Designing a minibinder against a SocA-like Panacea domain protein

The target is a bacterial antitoxin SocA-like Panacea domain-containing protein, or possibly one domain of it. The site is a mostly helical surface bordered by loops, and the binder is a 64-residue miniprotein with three helices.

Target sequence: MAYDARSVANELVRIAGAKGRTLTNMQLQKLVYIAHGYSLAILQKPLIKQIVEAWRYGPVVPDLYHALRQYGNGVVNSPINILPAEELSETDKALLASVESAYGRFTGPQLSTMTHREGTPWREVYRPNAFFNNDVIPDSLIKEHYVRLLNERAGIVPA

Starting binder sequence: MTREERIVLRGIERLSREIRRQGRIDEEIKREIVRVMRLAYSIRITSPELYRAVRRFLLQLISP

Co-folded model of the target and the binder:
Amino acid sequence: MAYDARSVANELVRIAGAKGRTLTNMQLQKLVYIAHGYSLAILQKPLIKQIVEAWRYGPVVPDLYHALRQYGNGVVNSPINILPAEELSETDKALLASVESAYGRFTGPQLSTMTHREGTPWREVYRPNAFFNNDVIPDSLIKEHYVRLLNERAGIVPA
Amino acid sequence: MTREERIVLRGIERLSREIRRQGRIDEEIKREIVRVMRLAYSIRITSPELYRAVRRFLLQLISP
């Protein structure tokens, strides 16, 4: 079952906070997108119910972008109000904990670079000479990319 | 060791072996990952070591 992207963002803030860490607006935007990719690839379902668009500097979930504008470049230090409140499954929480551990150590700009370079779903969709730069990045392209990343890493999985 | 603990431990070992052998994740591997994740969470209070082991496995799988 897919969730509001804001519910996923709130869980990531909570996970980081439990470790004494904070997440910036940009980190949170990219971590939600990355988590959605791994949910498609591993759990075989979308994590977020909102669409992902290809903007000039990378993939964006527009509803989350607007919800986080108040923080600018700063730390997201309080829950986003969502009605009705959603309870994420334990499997989804475990995935988010792993994504936060693997990717939460990178800065927002580093995460942005990872998600909008050559060979990414963003690059497949993004049209650099168009005036309307908000095309949808289909979940199928996102899934394909994150399955590819998992397969590239498969030969180094220890016991 | 309880039954749930054995399933989690053997699950990690089997997953690691199969992923390495195949060089990819297929549908059966994905289903087993989800099953092992659910069990590990349910026993996290009594068997925190096994929960951490599943977390480490998943972290290694997705780390850049």

All structures and binding outcomes here come from computation, and none has been measured. Each trial is compared with the reference, the best design so far, which at first is the starting binder. Edits are always to the binder.

1. Q: What comes of changing proline 64 to tryptophan? A: The design ranks worse. Pro64, the binder's last residue, rests against target Tyr103 and Phe106, whereas the tryptophan variant cannot be placed reliably. A compact ring probably fits beside these aromatics more easily than a bulky one.

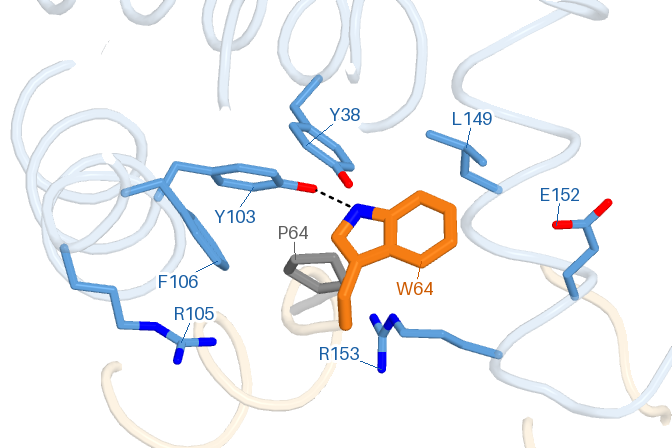
Proline 64 to tryptophan near target Tyr103 and Phe106, with the old side chain gray, the new one orange and target residues blue. The close-ups each come from a single predicted structure, whose polar contacts are dashed; the text follows the consensus of the predictions, so the two can differ.

2. Q: How does valine 34 to alanine, in helix 2, fare? A: It scores below the reference. Val34 packs against target Leu43, while alanine only grazes Ile42, Leu43 and Thr91. Binder Arg38 gains packing with target Thr91, but that apparently does not repay the lost hydrophobic contact.

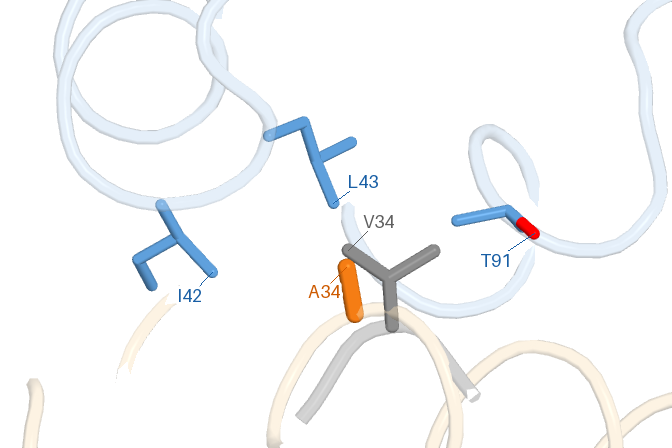
Valine 34 to alanine beside target Ile42, Leu43 and Thr91.

3. Q: What about leucine 61 to asparagine, in helix 3? A: It is predicted to impair binding greatly. Leu61 only brushes target Leu150, Arg153 and Val157, yet the variant has no dependable pose. Such light contacts do not explain the loss; asparagine may weaken the helix or sit poorly in nonpolar surroundings.

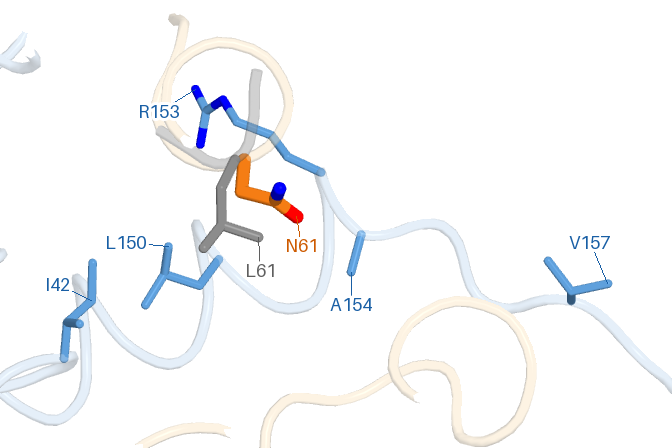
Leucine 61 to asparagine with target Ile42, Leu150, Arg153 and Val157.

4. Q: What follows from isoleucine 62 to tyrosine? A: The design ranks far worse. In helix 3, Ile62 nestles among target Tyr38, Ser98, Val99 and Ala102, and its backbone hydrogen-bonds to Tyr38, Tyr103 and Arg153. With tyrosine the binder's placement becomes uncertain, suggesting that this niche cannot take a large ring with a polar tip.

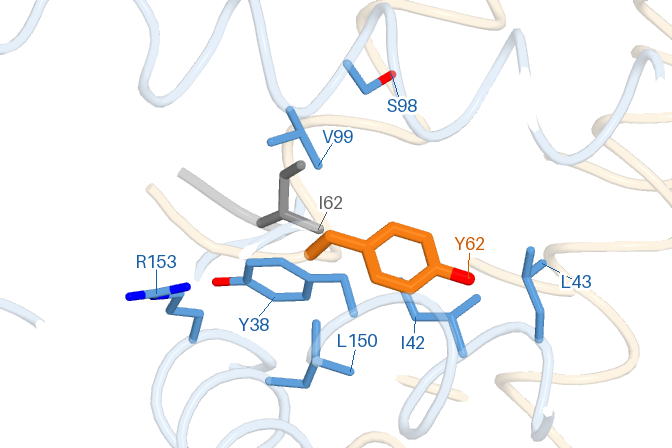
Isoleucine 62 to tyrosine, overlaid on the earlier pose, near target Tyr38, Ser98 and Val99.

5. Q: Where does leucine 58 to alanine leave the design? A: It scores below the reference. Leu58, in helix 3, lies against target Ser98, and the alanine variant finds no convincing arrangement. Since alanine suits helices, the likelier cause is the loss of nonpolar bulk.

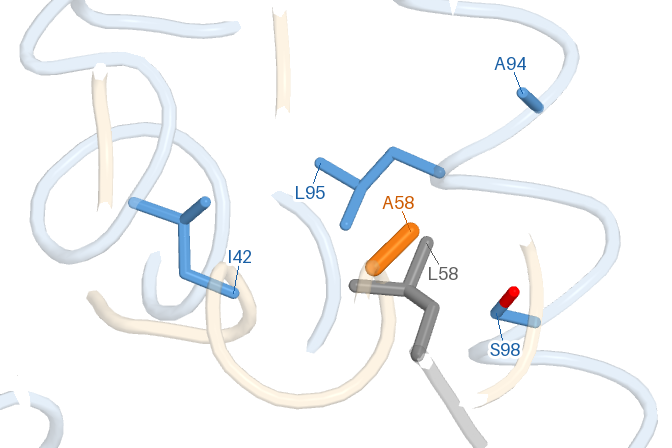
Leucine 58 to alanine, overlaid on the earlier pose, near target Ile42, Leu95 and Ser98.

6. Q: What does methionine 37 to glutamine do? A: It is expected to reduce affinity sharply. Met37 reaches from helix 2 to target Leu43, Thr91 and Ala94, and with glutamine the complex is no longer well defined. The side chains are similar in length, so the trouble is probably a polar amide on a largely nonpolar patch.

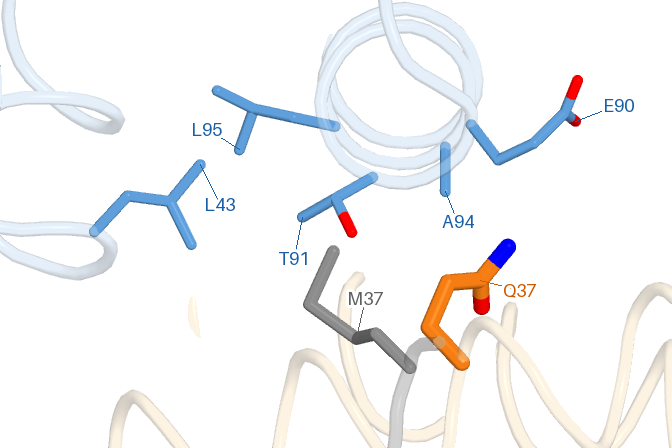
Methionine 37 to glutamine beside target Leu43, Thr91 and Ala94.

7. Q: How does aspartate 26 to serine compare? A: It ranks better, and this design becomes the reference. Position 26 lies in the loop before helix 2, where neither residue keeps a lasting contact with the target. The contacts leave the gain unexplained, though removing a negative charge or altering the loop could matter.

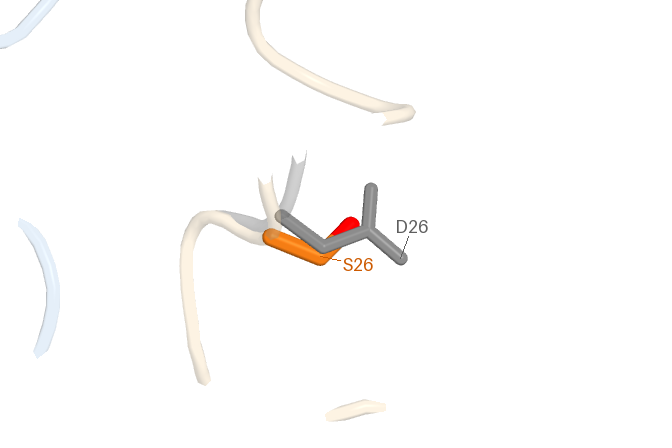
Aspartate 26 to serine, with no target residue near enough to draw.

8. Q: What is the effect of glutamine 60 to leucine? A: It is predicted to improve binding and is carried forward. Gln60, in helix 3, leans on target Pro158, whereas leucine just skims Val157, and the binder shifts. Binder Ile19 leaves target Ala154 and Val157, and binder Arg24 leaves Asn151. In exchange, binder Val34 and Met37 pack against target Gln44 and Leu43 respectively, and the backbone of binder Ala40 hydrogen-bonds to Thr91. The benefit may come from this reseating of helix 2.

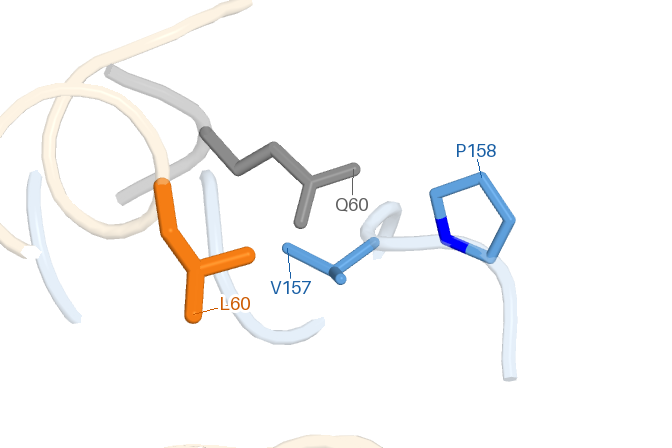
Glutamine 60 to leucine near target Val157 and Pro158.

9. Q: What happens with alanine 40 to lysine plus leucine 58 to glutamine? A: The pair scores far below the reference. Before the edits, Ala40 has its backbone bond to target Thr91, and Leu58 sits against target Ile42, Ala94 and Leu95; afterward, no trustworthy pose emerges. Glutamine on that hydrophobic patch is a plausible cause, but neither edit is tested alone.

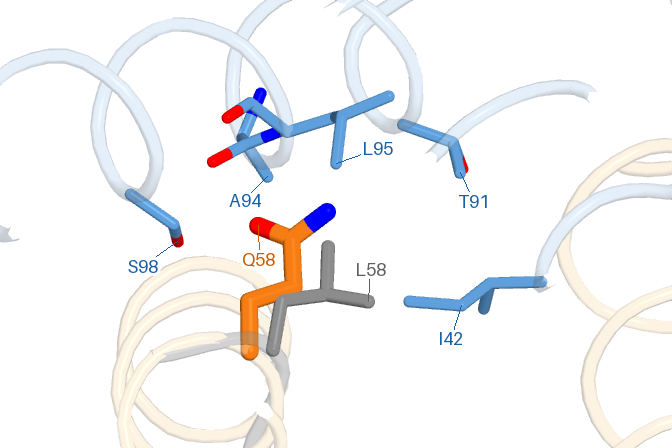
Leucine 58 to glutamine, overlaid on the earlier pose, near target Ile42, Ala94 and Leu95.

10. Q: And isoleucine 62 to glutamate? A: This is predicted to impair binding severely. Ile62 still occupies the niche formed by target Tyr38, Ser98, Val99 and Ala102, and the glutamate variant cannot be positioned with confidence. Burying a carboxylate there would probably strip away its water with little compensation.

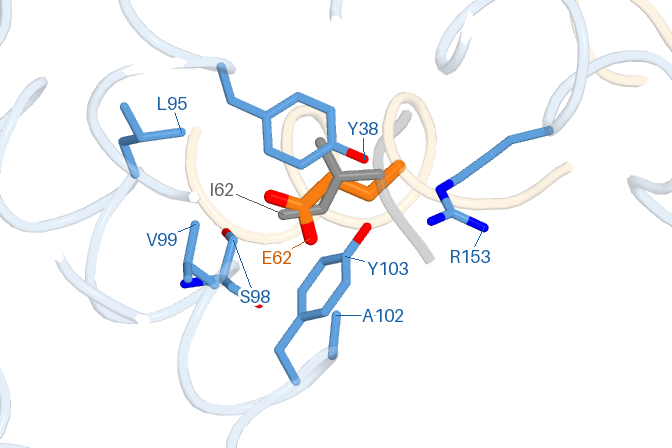
Isoleucine 62 to glutamate, overlaid on the earlier pose, near target Tyr38, Val99 and Ala102.

11. Q: How does isoleucine 45 to phenylalanine turn out? A: It ranks far worse. Ile45, in the loop after helix 2, touches target Glu90, while phenylalanine holds no stable contact. The binder moves, regaining some starting contacts, such as Ile19 with target Ala154, but losing the hydrogen bonds from Ala40 to target Thr91 and from Tyr41 to target Met1. The rigid ring may be incompatible with the reference's seating.

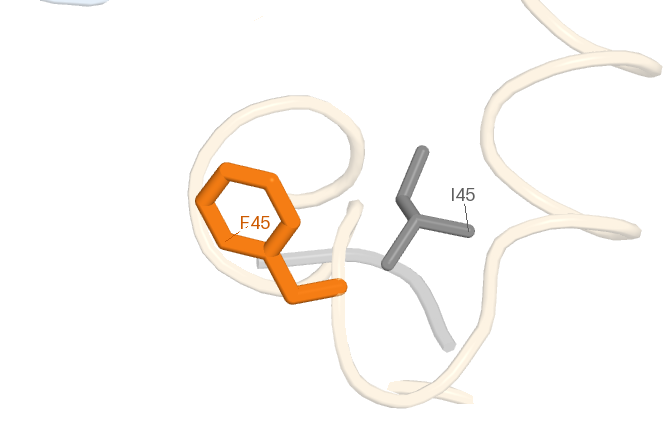
Isoleucine 45 to phenylalanine, with the old binder overlaid on the new pose and no target residue close enough to draw.

12. Q: What results from lysine 30 to leucine together with tyrosine 41 to leucine? A: These helix 2 edits are expected to enhance affinity, and both enter the reference. Position 30 trades a hydrogen bond with target Asn151 for nonpolar packing against Val147. Position 41 keeps target Lys45 and Thr91 but gives up Ser89 and hydrogen bonds to Asp92 and the Met1 backbone. Binder Arg38 now bonds to the target's Leu43 backbone, and binder Val54 meets Ala94. Better packing may outweigh the lost bonds, though neither edit can be credited separately.

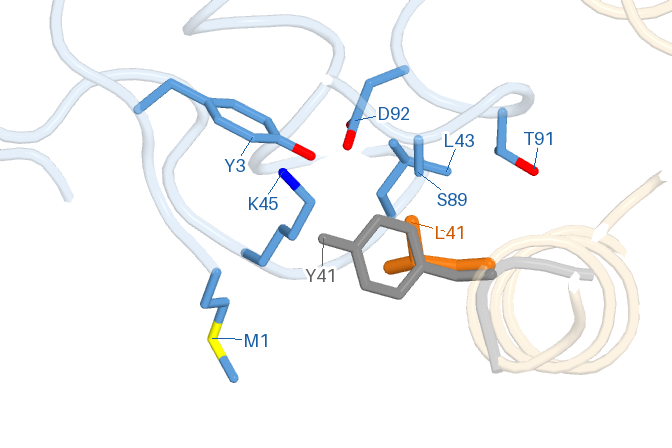
Tyrosine 41 to leucine among target Met1, Lys45, Thr91 and Asp92.

13. Q: What of isoleucine 45 to histidine combined with isoleucine 62 to glutamate? A: The design scores far below the reference. Ile45 contacts target Glu90 and Ile62 fills its niche by target Tyr38 and Val99, but the variant has no reliable placement. Glutamate alone was very costly in trial 10 and may suffice here, leaving histidine's effect unknown.

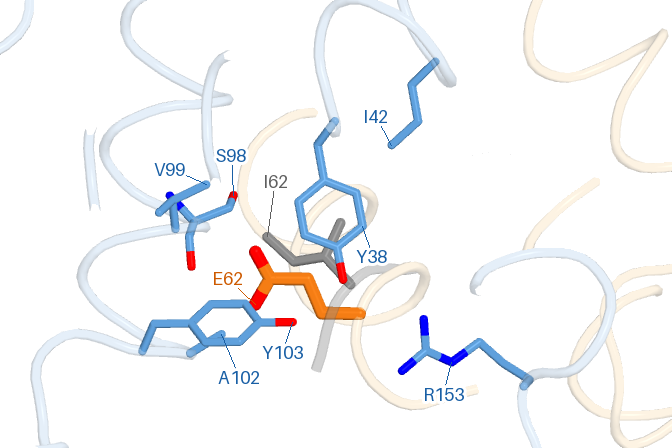
Isoleucine 62 to glutamate, overlaid on the earlier pose, with target Tyr38, Val99 and Tyr103.

14. Q: Where does isoleucine 45 to methionine land? A: It ranks about level with the reference, so isoleucine stays. Methionine preserves the contact with target Glu90, and binder Leu41 adds one with target Leu43. A flexible nonpolar chain seems acceptable where phenylalanine was not.

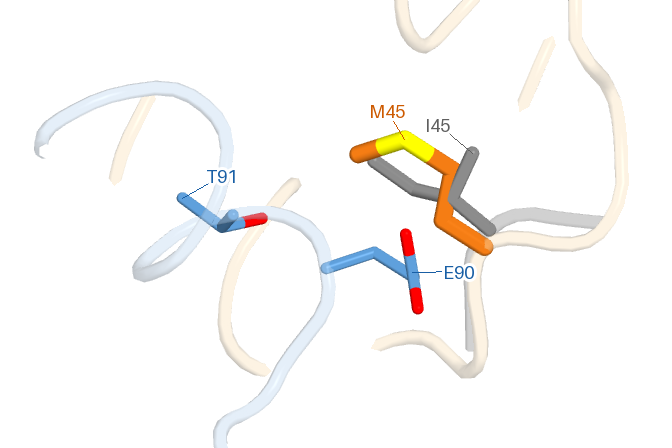
Isoleucine 45 to methionine beside target Glu90 and Thr91.

15. Q: How do isoleucine 25 to methionine and leucine 41 to asparagine fare together? A: They rank far worse. In its loop, Met25 keeps target Leu150 and adds contact with Asn151. Asn41 leaves target Lys45, lying against Glu90 and hydrogen-bonding to Thr91. Binder Met37 loses target Ile42, and binder Arg38 loses its bond to Leu43. Helix 2 appears disturbed, but either edit could be responsible.

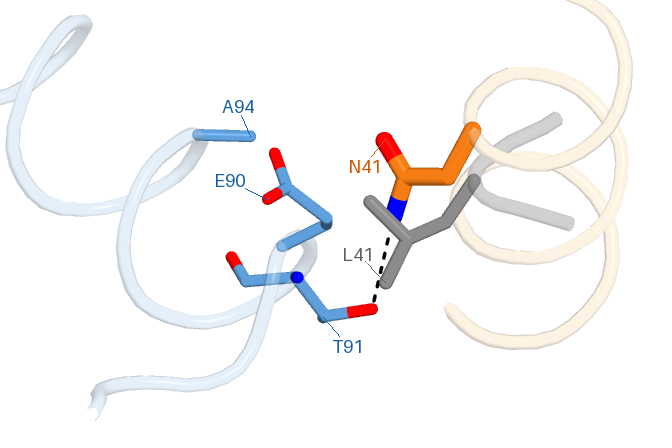
Leucine 41 to asparagine, with the old binder overlaid on the new pose, near target Glu90 and Thr91.

16. Q: What does leucine 41 to lysine bring? A: It is expected to reduce affinity. Lysine, like leucine, contacts target Lys45 and Thr91, but binder Met37, Arg38 and Val54 lose their respective contacts with target Ile42, Leu43 and Ala94. A positive charge beside target Lys45 may loosen the surrounding interface.

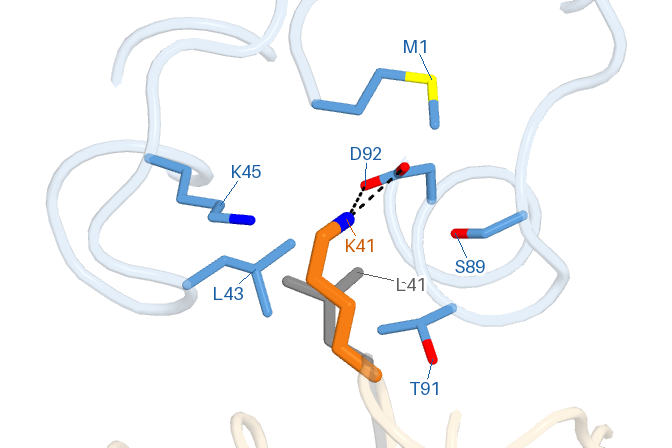
Leucine 41 to lysine near target Lys45, Thr91 and Asp92.

17. Q: What comes of valine 54 to tyrosine, in helix 3? A: It scores far below the reference. Valine sits against target Ala94, and tyrosine reaches Thr91 as well. However, binder Arg38 and Ala40 lose their hydrogen bonds to target Leu43 and Thr91, and binder Ile45 parts from Glu90. The larger ring probably wedges these neighbors away.

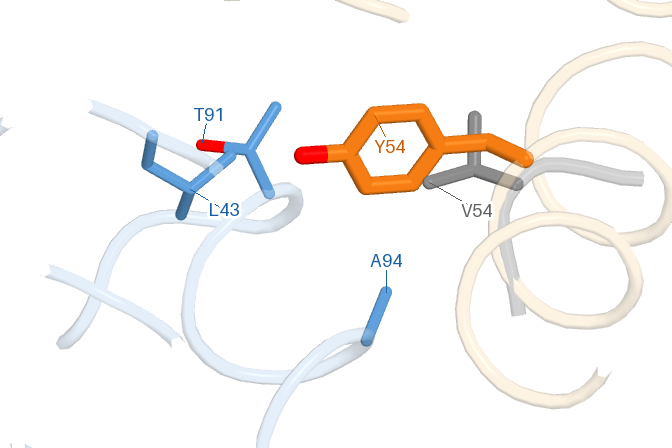
Valine 54 to tyrosine with target Leu43, Thr91 and Ala94.

The best design is the reference from trial 12, which ranks far better than the start and has a confidently predicted interface. It carries aspartate 26 to serine, lysine 30 to leucine, tyrosine 41 to leucine and glutamine 60 to leucine.

Final binder sequence: MTREERIVLRGIERLSREIRRQGRISEEILREIVRVMRLALSIRITSPELYRAVRRFLLLLISP

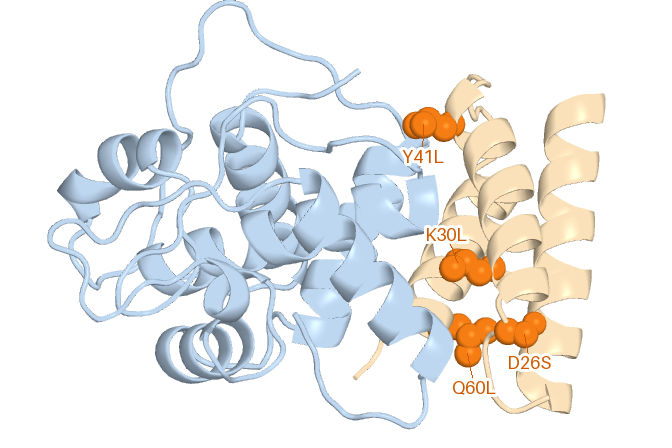
The final complex, with the target pale blue, the binder pale orange and side chains that differ from the start as orange spheres.

Against this target, the predictions favor medium-sized nonpolar side chains along binder helices 2 and 3. Ile62 fits by target Tyr38, Val99 and Ala102, while binder Met37, Leu58 and Leu61 cover the patch around target Ile42. They also favor valine at binder positions 34 and 54, proline at 64, and isoleucine or methionine at 45. Leucines at 30 and 41 are favored as a pair, and Ser26 and Leu60 seem to help indirectly. Hydrogen bonds from binder Arg38 and Ala40 to target Leu43 and Thr91 accompany the best arrangement.

The predictions disfavor large aromatics at binder positions 45, 54, 62 and 64, polar or charged replacements at 37, 41, 61 and 62, and trimming 34 or 58 to alanine.